The target was the archaeal DNA-directed RNA polymerase subunit Rpo6.

Target sequence: MKIGPPWLTRFERARIIGIRALQISLGAPVLIQVSEELSDPITIAEKELELGLLPIIVVRWTPEGKIQEIPIKYLKLRPQL

Starting antibody Fv, numbered sequentially along each chain: VH: QVQLVQSGAEVKKPGSSVKVSCKASGGTFGNLAISWVRQAPGQGLEWMGWIIPSTGDTNYAQKFQGRVIITADESSNTAYMELNSLKSEDTAVYYCAKDFYDREGPSTISLPGRLGIWGQGTMVTVSS VL: DIVLTQTPLSLPVSLGDQASISCRSSQSLLLDPGITALHWYLQKPGQSPKLLIYKASNRFSGVPDRFSGSGSGTDFTLKISRVEAEDLGVYFCSQNFNLFTVTFGAGTKLELK

Modelled complex:
């Protein structure tokens, strides 16, 4: 059973990036190698997401009460055009 | 409605290992994180780690890194915690606990570590 | 690691009293509007811990409304408006702010005078 699209929605993505970037800005360990080009918390969070490293779950449900727990690493990052 | 049922009490010698099981009963196991938490007699709660069963992703408290292995078997709806190189200080009740979902809006973000449903606990005694 | 400091460690009460338990975090636990990574558990004597309050102020299913939680930054409070015998036990605050670790406060024992 699948609820919603097979990709991470733009609202889900923005919320995930914001949460992770905040954690990083407050000193949380990063999951990738940082460098001069890759030191901004938002950019780090985007890369972690793209690499499938974030242990975050999206929970989606319908008004009828059906529920799906989806690890974000199983969702596509962009809809195909 | 989902209950977590743990394996029975264990008595172990120092240097050995223990593997505690945690099985979902009365429903599906689900895909949210499963944590293991221990409590030494008369002491507080100590988080050991979590697993996301569907991905196999784990995270361990630094104190237990290298000694603890948390696994899950989706087909049997069971999670396991193995603790190696046991010491007398490892005498404790070991709990499994499952995250829950928050029903606010059509979708939400779940971060591991909101322990909604707890198993009954498994006493592990380490003595010579 | 994020440190949670609970006060008091022991809280003697009479039945019917109002009780107030504090948890202070070494850093802000606000991740996003509507996501505060601070939760409260009660462990009654001889039982497993049970979730009471999640996200600082939301009562878990089946928790009586005499329990309330507040706070949004580093300072959090659990209140019991009228203590009943079934409320006795040890209260733990917990955080899951970072993706990698969970920590608990040391606990507050609510006990009869």
């Amino acid at each position: 059973m699948k609820i919603g699209p097979p990709w991470l929605t733009r609202f889900e993505r923005a919320r995930i990036i914001g949460i992770r970037a905040l954690q990083i800005s407050l000193g949380a360990p990063v999951l990738i190698q940082v460098s001069e080009e890759l030191s901004d918390p938002i950019t780090i969070a985007e890369k972690e997401l793209e690499l499938g490293l974030l242990p975050i779950i999206v929970v989606r449900w319908t008004p009828e009460g059906k529920i799906q727990e989806i690890p974000i690493k199983y969702l596509k990052l962009r809809p195909q055009l | 409605q989902v209950q977590l049922v743990q394996s029975g009490a264990e008595v172990k010698k120092p240097g050995s290992s223990v593997k505690v099981s945690c099985k979902a009963s009365g429903g599906t196991f689900g895909n949210l994180a499963i944590s293991w938490v221990r409590q030494a007699p008369g002491q507080g709660l100590e988080w050991m780690g979590w697993i996301i069963p569907s991905t196999g992703d784990t995270n361990y408290a630094q104190k237990f890194q290298g000694r603890v292995i948390i696994t899950a078997d989706e087909s049997s709806n069971t999670a396991y915690m193995e603790l190696n190189s046991l010491k007398s200080e490892d005498t404790a009740v070991y709990y499994c606990a499952k995250d829950f979902y928050d029903r606010e809006g059509p979708s939400t973000i779940s971060l591991p570590g909101r322990l909604g449903i707890w198993g009954q606990g498994t006493m592990v005694t380490v003595s010579s | 690691d994020i440190v949670l400091t609970q006060t008091p460690l022991s809280l003697p009460v009479s039945l019917g009293d109002q009780a107030s338990i504090s948890c202070r975090s070494s850093q802000s636990l606000l991740l996003d509007p509507g996501i505060t990574a601070l939760h409260w558990y009660l462990q009654k004597p001889g039982q497993s811990p049970k979730l009471l309050i999640y996200k600082a102020s939301n009562r878990f299913s089946g928790v009586p409304d005499r329990f309330s939680g507040s706070g949004s930054g580093t300072d959090f409070t659990l209140k019991i408006s009228r203590v009943e015998a079934e409320d006795l036990g040890v209260y733990f605050c917990s955080q899951n702010f970072n993706l990698f670790t969970v920590t608990f406060g040391a606990g507050t024992k609510l006990e009869l005078k």

All structures and binding effects described here were predicted by computation, and none was measured experimentally.

## Mutant 1: heavy Thr108

Heavy p.Thr108Phe, in CDR-H3, left computed binding about the same. Threonine had rested against target Val59 and Trp61, whereas phenylalanine reached target Phe11 and Glu12 and kept the backbone hydrogen bond to Val59. The exchange of contacts appeared roughly even, and threonine stayed.

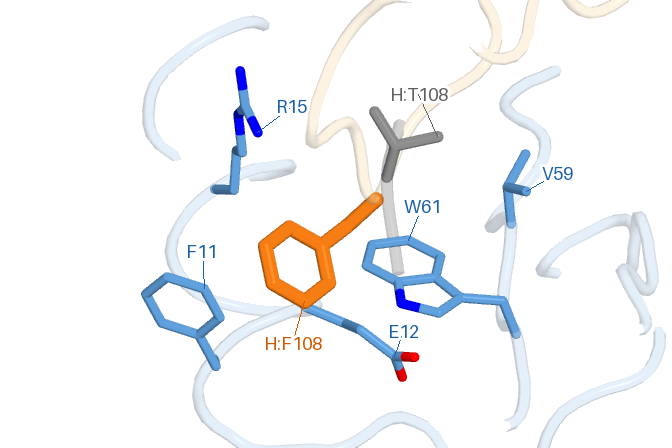
Heavy p.Thr108Phe is shown with the old side chain gray, the new one orange, and target Phe11, Glu12, Arg15, Val59 and Trp61 blue. These views use one predicted model apiece and draw its polar contacts as dashes; some don't hold up in repeat predictions, and the text doesn't count them.

## Mutant 2: heavy Arg103

With heavy p.Arg103Leu, predicted affinity was higher. This CDR-H3 leucine kept arginine's contact with target Trp61 and added target Ile67, suggesting that a nonpolar side chain suited this hydrophobic pair. Heavy Tyr101 also gained a hydrogen bond to target Glu69, although heavy Pro106 lost its backbone bond to Trp61. The mutant became the parent sequence.

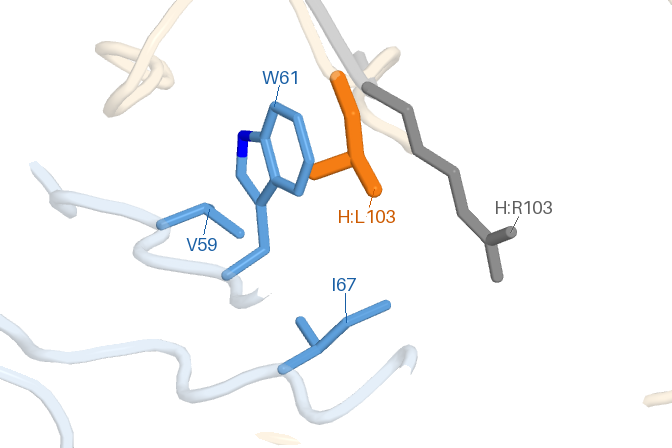
Heavy p.Arg103Leu is shown beside target Val59, Trp61 and Ile67.

## Mutant 3: heavy Tyr101

Heavy p.Tyr101Asp scored level with the parent sequence and was not kept. The CDR-H3 tyrosine had touched target Val59 and Ile67 and hydrogen-bonded to target Glu69. Aspartate gave up these interactions and placed a negative charge beside that glutamate. The contacts did not explain why this was tolerated.

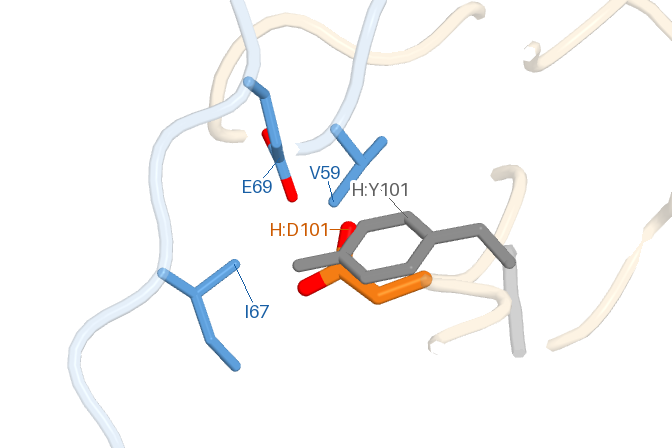
Target Val59, Ile67 and Glu69 appear around heavy p.Tyr101Asp.

## Mutant 4: heavy Trp50

Computed binding held steady with heavy p.Trp50Arg in CDR-H2. Both side chains lay against target Pro55, so that contact apparently did not require an aromatic ring. Elsewhere, heavy Asp57 lost its salt bridge to target Lys73, while light Phe100 met target Arg20. Tryptophan was retained.

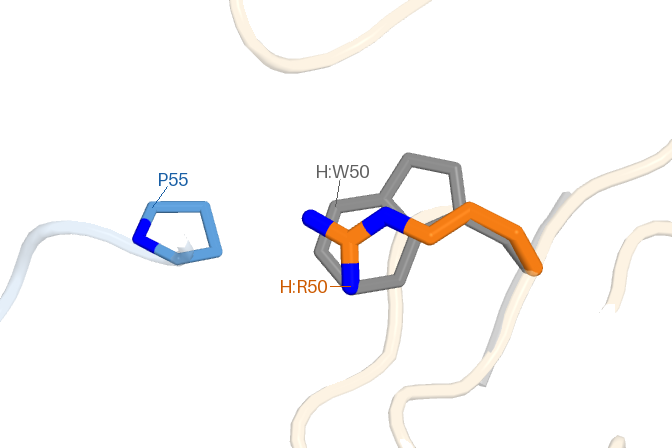
Heavy p.Trp50Arg is shown with target Pro55.

## Mutant 5: heavy Ser54

Heavy p.Ser54Leu, also in CDR-H2, made little difference to predicted affinity. A backbone hydrogen bond to target Tyr74 gave way to packing against target Pro71 and Tyr74, which may have compensated for it. The substitution was not carried forward.

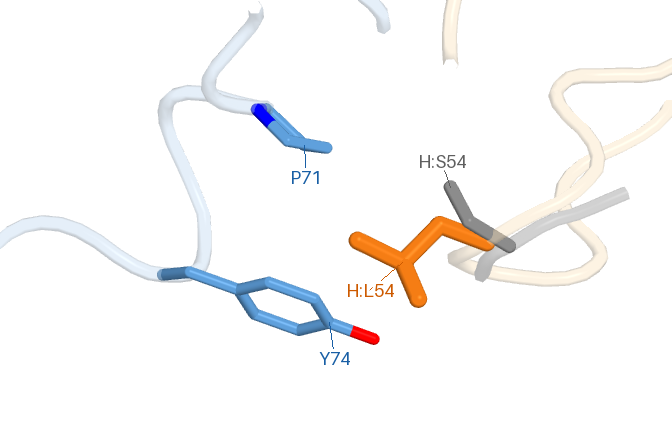
Heavy p.Ser54Leu appears next to target Pro71 and Tyr74.

## Mutant 6: heavy Ile109

Heavy p.Ile109Asp scored far below the parent sequence and was dropped. The CDR-H3 isoleucine had nestled against Arg15 and Ile16 on a target helix, but aspartate found no lasting contact. Despite the nearby positive charge, this site seemed to favor hydrocarbon bulk over a short acidic side chain.

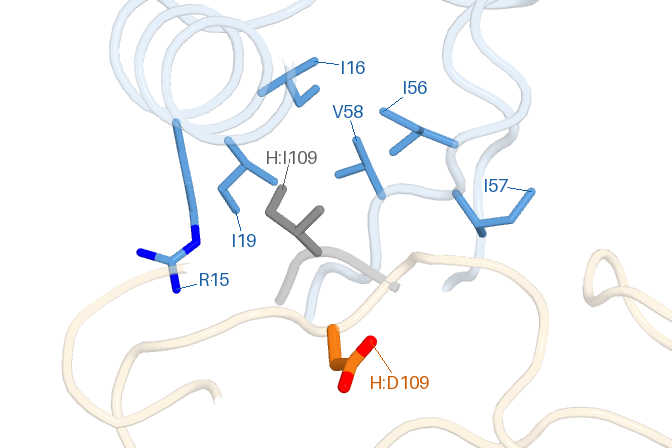
Heavy p.Ile109Asp is shown among target Arg15, Ile16, Ile19, Ile56, Ile57 and Val58.

## Mutant 7: heavy Gly30

Predicted affinity was essentially unchanged by heavy p.Gly30Arg in CDR-H1. Glycine had only grazed target Glu69, whereas arginine lay against it and formed a salt bridge. The cost of desolvating and ordering the arginine may have cancelled the benefit. Glycine stayed.

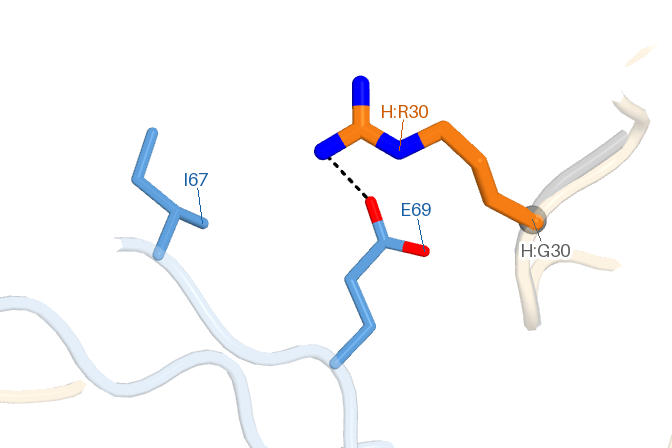
Heavy p.Gly30Arg is drawn with target Ile67 and Glu69.

## Mutant 8: light Ile35

Light p.Ile35Asn outperformed the parent sequence in silico and was carried forward. In CDR-L1, isoleucine had just brushed target Arg15, and asparagine made similarly faint contact with target Arg15 and Ile19. Light Phe100 gained contact with target Arg20, while light Leu31 left target Gln23. A polar residue may have suited this rim position, but the contacts offered no clear explanation.

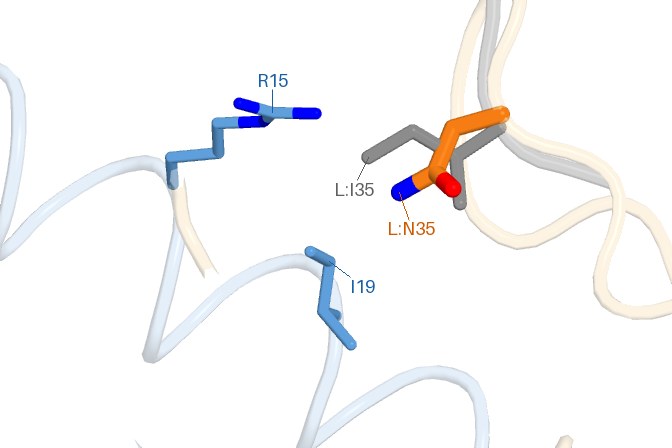
Light p.Ile35Asn appears near target Arg15 and Ile19.

## Mutant 9: heavy Gly105

Computed binding went down with heavy p.Gly105Arg, and the parent sequence stood. The CDR-H3 glycine had hydrogen-bonded through its backbone to target Trp61, while arginine held no stable contact. Hydrogen bonds from heavy Tyr101 to target Glu69 and from heavy Ser107 to target Glu12 also disappeared, suggesting that the loop had settled less favorably.

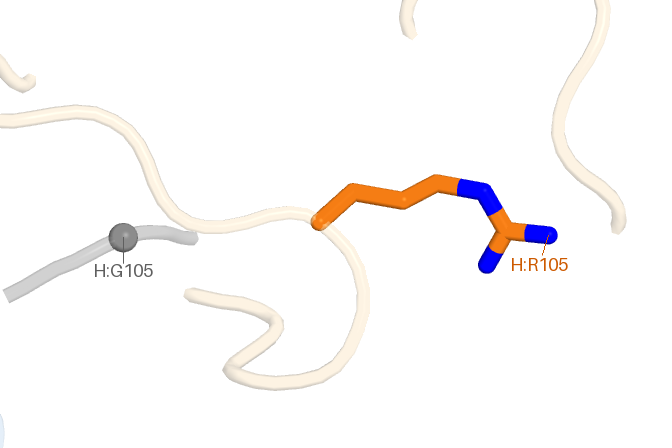
Heavy p.Gly105Arg is shown with the old binder overlaid on the new pose and no target residue near enough to draw.

## Mutant 10: heavy Gly30

Heavy p.Gly30Ser performed on a par with the parent sequence in silico and was not adopted. Like glycine, serine only skimmed target Glu69. Together with the arginine result, this pointed to a permissive position.

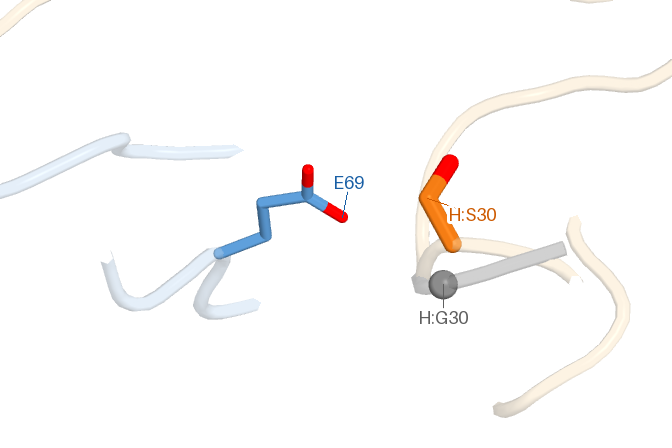
Heavy p.Gly30Ser is shown near target Glu69.

## Mutant 11: light Phe100

Light p.Phe100Met, in CDR-L3, left predicted affinity about where it was. Methionine kept phenylalanine's contacts with target Pro29 and Leu31 but lost target Arg20. A flexible hydrophobic side chain seemed sufficient for this target loop, though phenylalanine was retained.

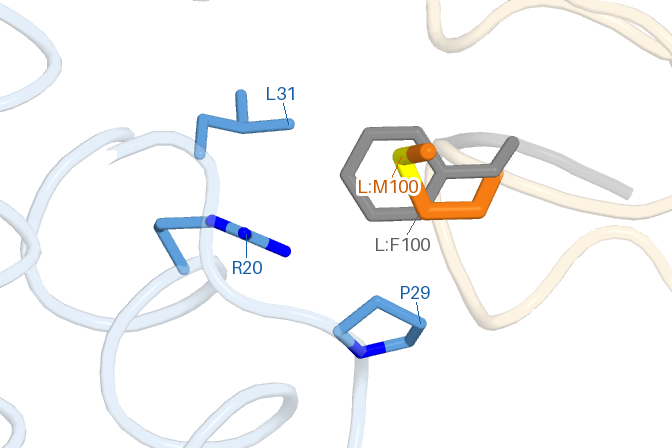
Target Arg20, Pro29 and Leu31 are drawn around light p.Phe100Met.

## Mutant 12: heavy Gly105 and Arg114, light Phe97

Heavy p.Gly105Arg + heavy p.Arg114Leu + light p.Phe97Tyr scored above the parent sequence and replaced it. This time heavy Arg105 lay against target Trp61, and heavy Glu104 took over the backbone hydrogen bond to that residue. Neither side chain at heavy position 114, in CDR-H3, engaged the target steadily. In CDR-L3, light Tyr97 kept the contacts with target Gln23 and Leu26 but lost target Leu22. Since heavy Arg105 alone had lowered computed binding, the gain depended on one or both accompanying substitutions, whose contributions could not be separated.

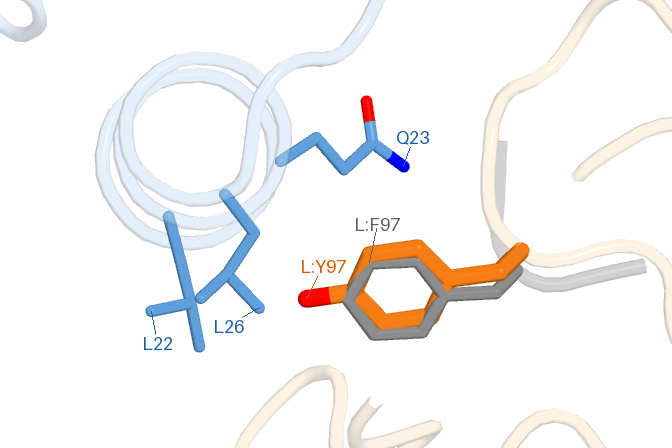
Light p.Phe97Tyr is shown with target Leu22, Gln23 and Leu26.

## Mutant 13: heavy Pro112

Predicted affinity was much lower with heavy p.Pro112Ser, which was discarded. The CDR-H3 proline had sat against target Pro55, whereas serine merely brushed target Ile57. Heavy Ile52 also lost Pro55, and hydrogen bonds from heavy Asn31 and Tyr101 to target Glu69 were lost. Proline probably supplied both nonpolar contact and a constraint on loop shape.

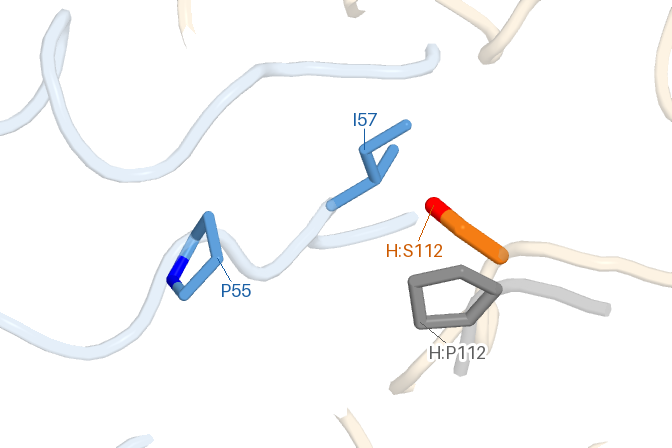
Heavy p.Pro112Ser appears beside target Pro55 and Ile57.

## Mutant 14: heavy Thr55, light Tyr97 and Leu99

Heavy p.Thr55Met + light p.Tyr97Trp + light p.Leu99Lys underperformed by a wide margin in silico, and none was kept. The antibody shifted on the target. In CDR-H2, heavy Met55 kept target Tyr74 but lost Pro71 and Lys73. In CDR-L3, light Trp97 lost target Leu26 and the hydrogen bond to Gln23, while light Lys99 kept target Pro55 but lost Arg20 and Ile56. A charge on that largely nonpolar patch was a plausible cause, but no substitution was tested alone.

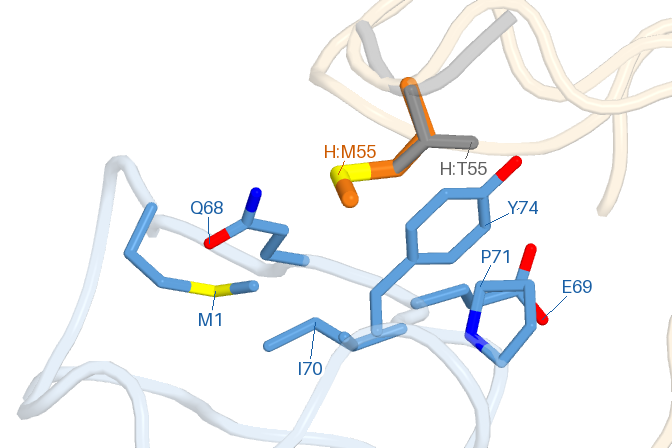
Heavy p.Thr55Met is shown near target Glu69, Ile70, Pro71 and Tyr74, with the old binder overlaid on the new pose.

## Mutant 15: heavy Thr108

Heavy p.Thr108Leu sent computed binding sharply down and was rejected. Leucine preserved the backbone bond to target Val59, but its side chain met target Glu12 instead. Heavy Glu104 lost its salt bridge to target Arg15, and both it and heavy Arg105 lost their interactions with target Trp61. Because phenylalanine had been tolerated in the starting design, size alone was an unlikely cause. Side-chain shape or the altered loop may have mattered.

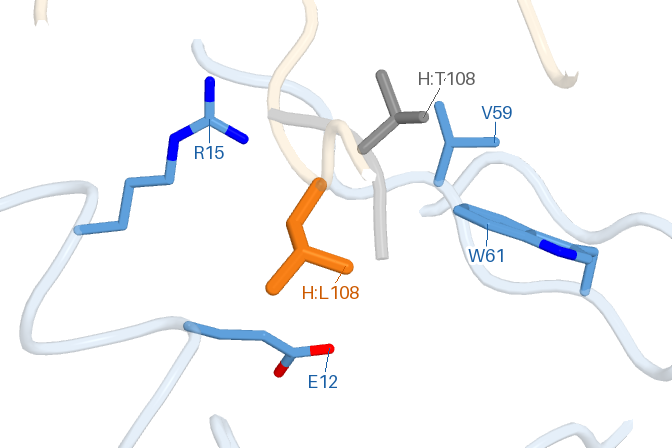
Heavy p.Thr108Leu is drawn among target Glu12, Arg15, Val59 and Trp61.

## Mutant 16: heavy Ser54 and Pro112, light Leu30

Heavy p.Ser54Gly + heavy p.Pro112Thr + light p.Leu30Val scored far below the parent sequence and was set aside. Heavy Gly54 kept the backbone bond to target Tyr74, and light Val30, in CDR-L1, grazed target Leu22 as leucine had. Heavy Thr112 made only faint contact with target Pro55. Given the serine result there, losing proline was the likeliest cause, although this mutant did not isolate it.

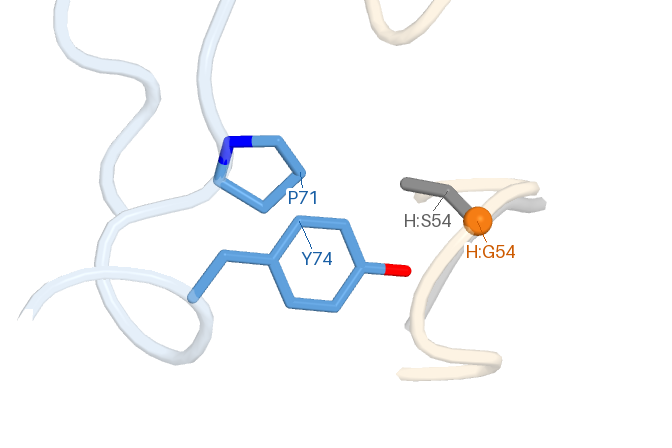
Heavy p.Ser54Gly is shown with target Pro71 and Tyr74.

## Mutant 17: heavy Thr108

With heavy p.Thr108Gly, predicted affinity was lower, so threonine stayed. Glycine kept the backbone bond to target Val59 but had no side chain to rest against it. As with leucine, the salt bridge from heavy Glu104 to target Arg15 disappeared, suggesting that threonine helped position this version of the loop.

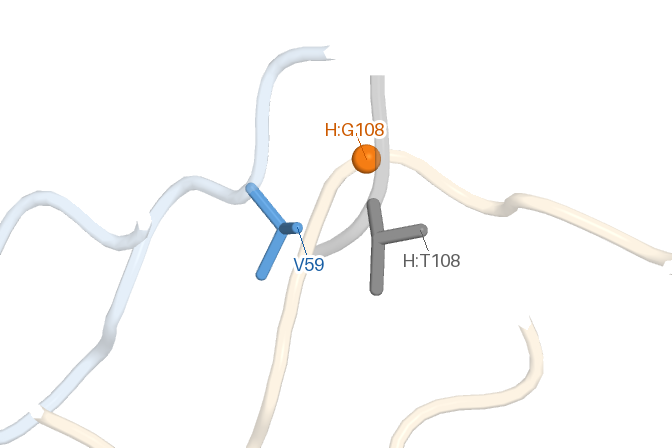
Heavy p.Thr108Gly appears beside target Val59.

## The resulting design and the target's preferences

Mutant 12 was the best design overall, with a confidently modelled interface and far higher predicted affinity than the starting antibody. It carried heavy p.Arg103Leu + heavy p.Gly105Arg + heavy p.Arg114Leu + light p.Ile35Asn + light p.Phe97Tyr.

Final sequence: VH: QVQLVQSGAEVKKPGSSVKVSCKASGGTFGNLAISWVRQAPGQGLEWMGWIIPSTGDTNYAQKFQGRVIITADESSNTAYMELNSLKSEDTAVYYCAKDFYDLERPSTISLPGLLGIWGQGTMVTVSS VL: DIVLTQTPLSLPVSLGDQASISCRSSQSLLLDPGNTALHWYLQKPGQSPKLLIYKASNRFSGVPDRFSGSGSGTDFTLKISRVEAEDLGVYFCSQNYNLFTVTFGAGTKLELK

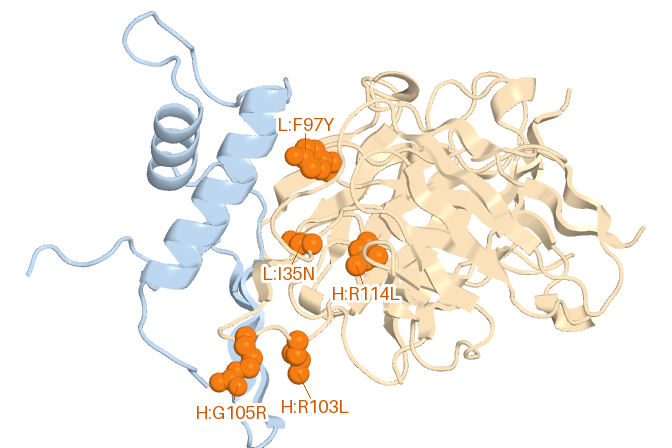
The final complex is shown with the target pale blue, the binder pale orange, and side chains that differ from the start as orange spheres.

The predictions favored a CDR-H3 running along the target's strand, with backbone bonds from heavy Thr108 and Ser110 to target Val59 and Ile57. Around that pairing, the preferred heavy residues were a nonpolar Leu103 against target Trp61, a compact Thr108, a hydrophobic Ile109 against target Arg15 and Ile16, and a rigid Pro112 against target Pro55.

On the flanks, the favored design placed heavy Thr55 by target Pro71 and Tyr74, aromatic light Tyr97 on target Gln23 and Leu26, and nonpolar light Leu99 on target Pro55 and Ile56. Polar light Asn35 was preferred at the rim, while heavy Arg105 was favored only alongside heavy Leu114 and light Tyr97. Heavy positions 30, 50, 54 and 101 and light position 100 tolerated the single substitutions tried, without gain even from an added salt bridge.

The predictions argued against an acid at heavy 109, replacement of heavy Pro112, leucine or glycine at heavy 108 in the final loop, and the combination of bulkier residues at heavy 55 and light 97 with a charge at light 99.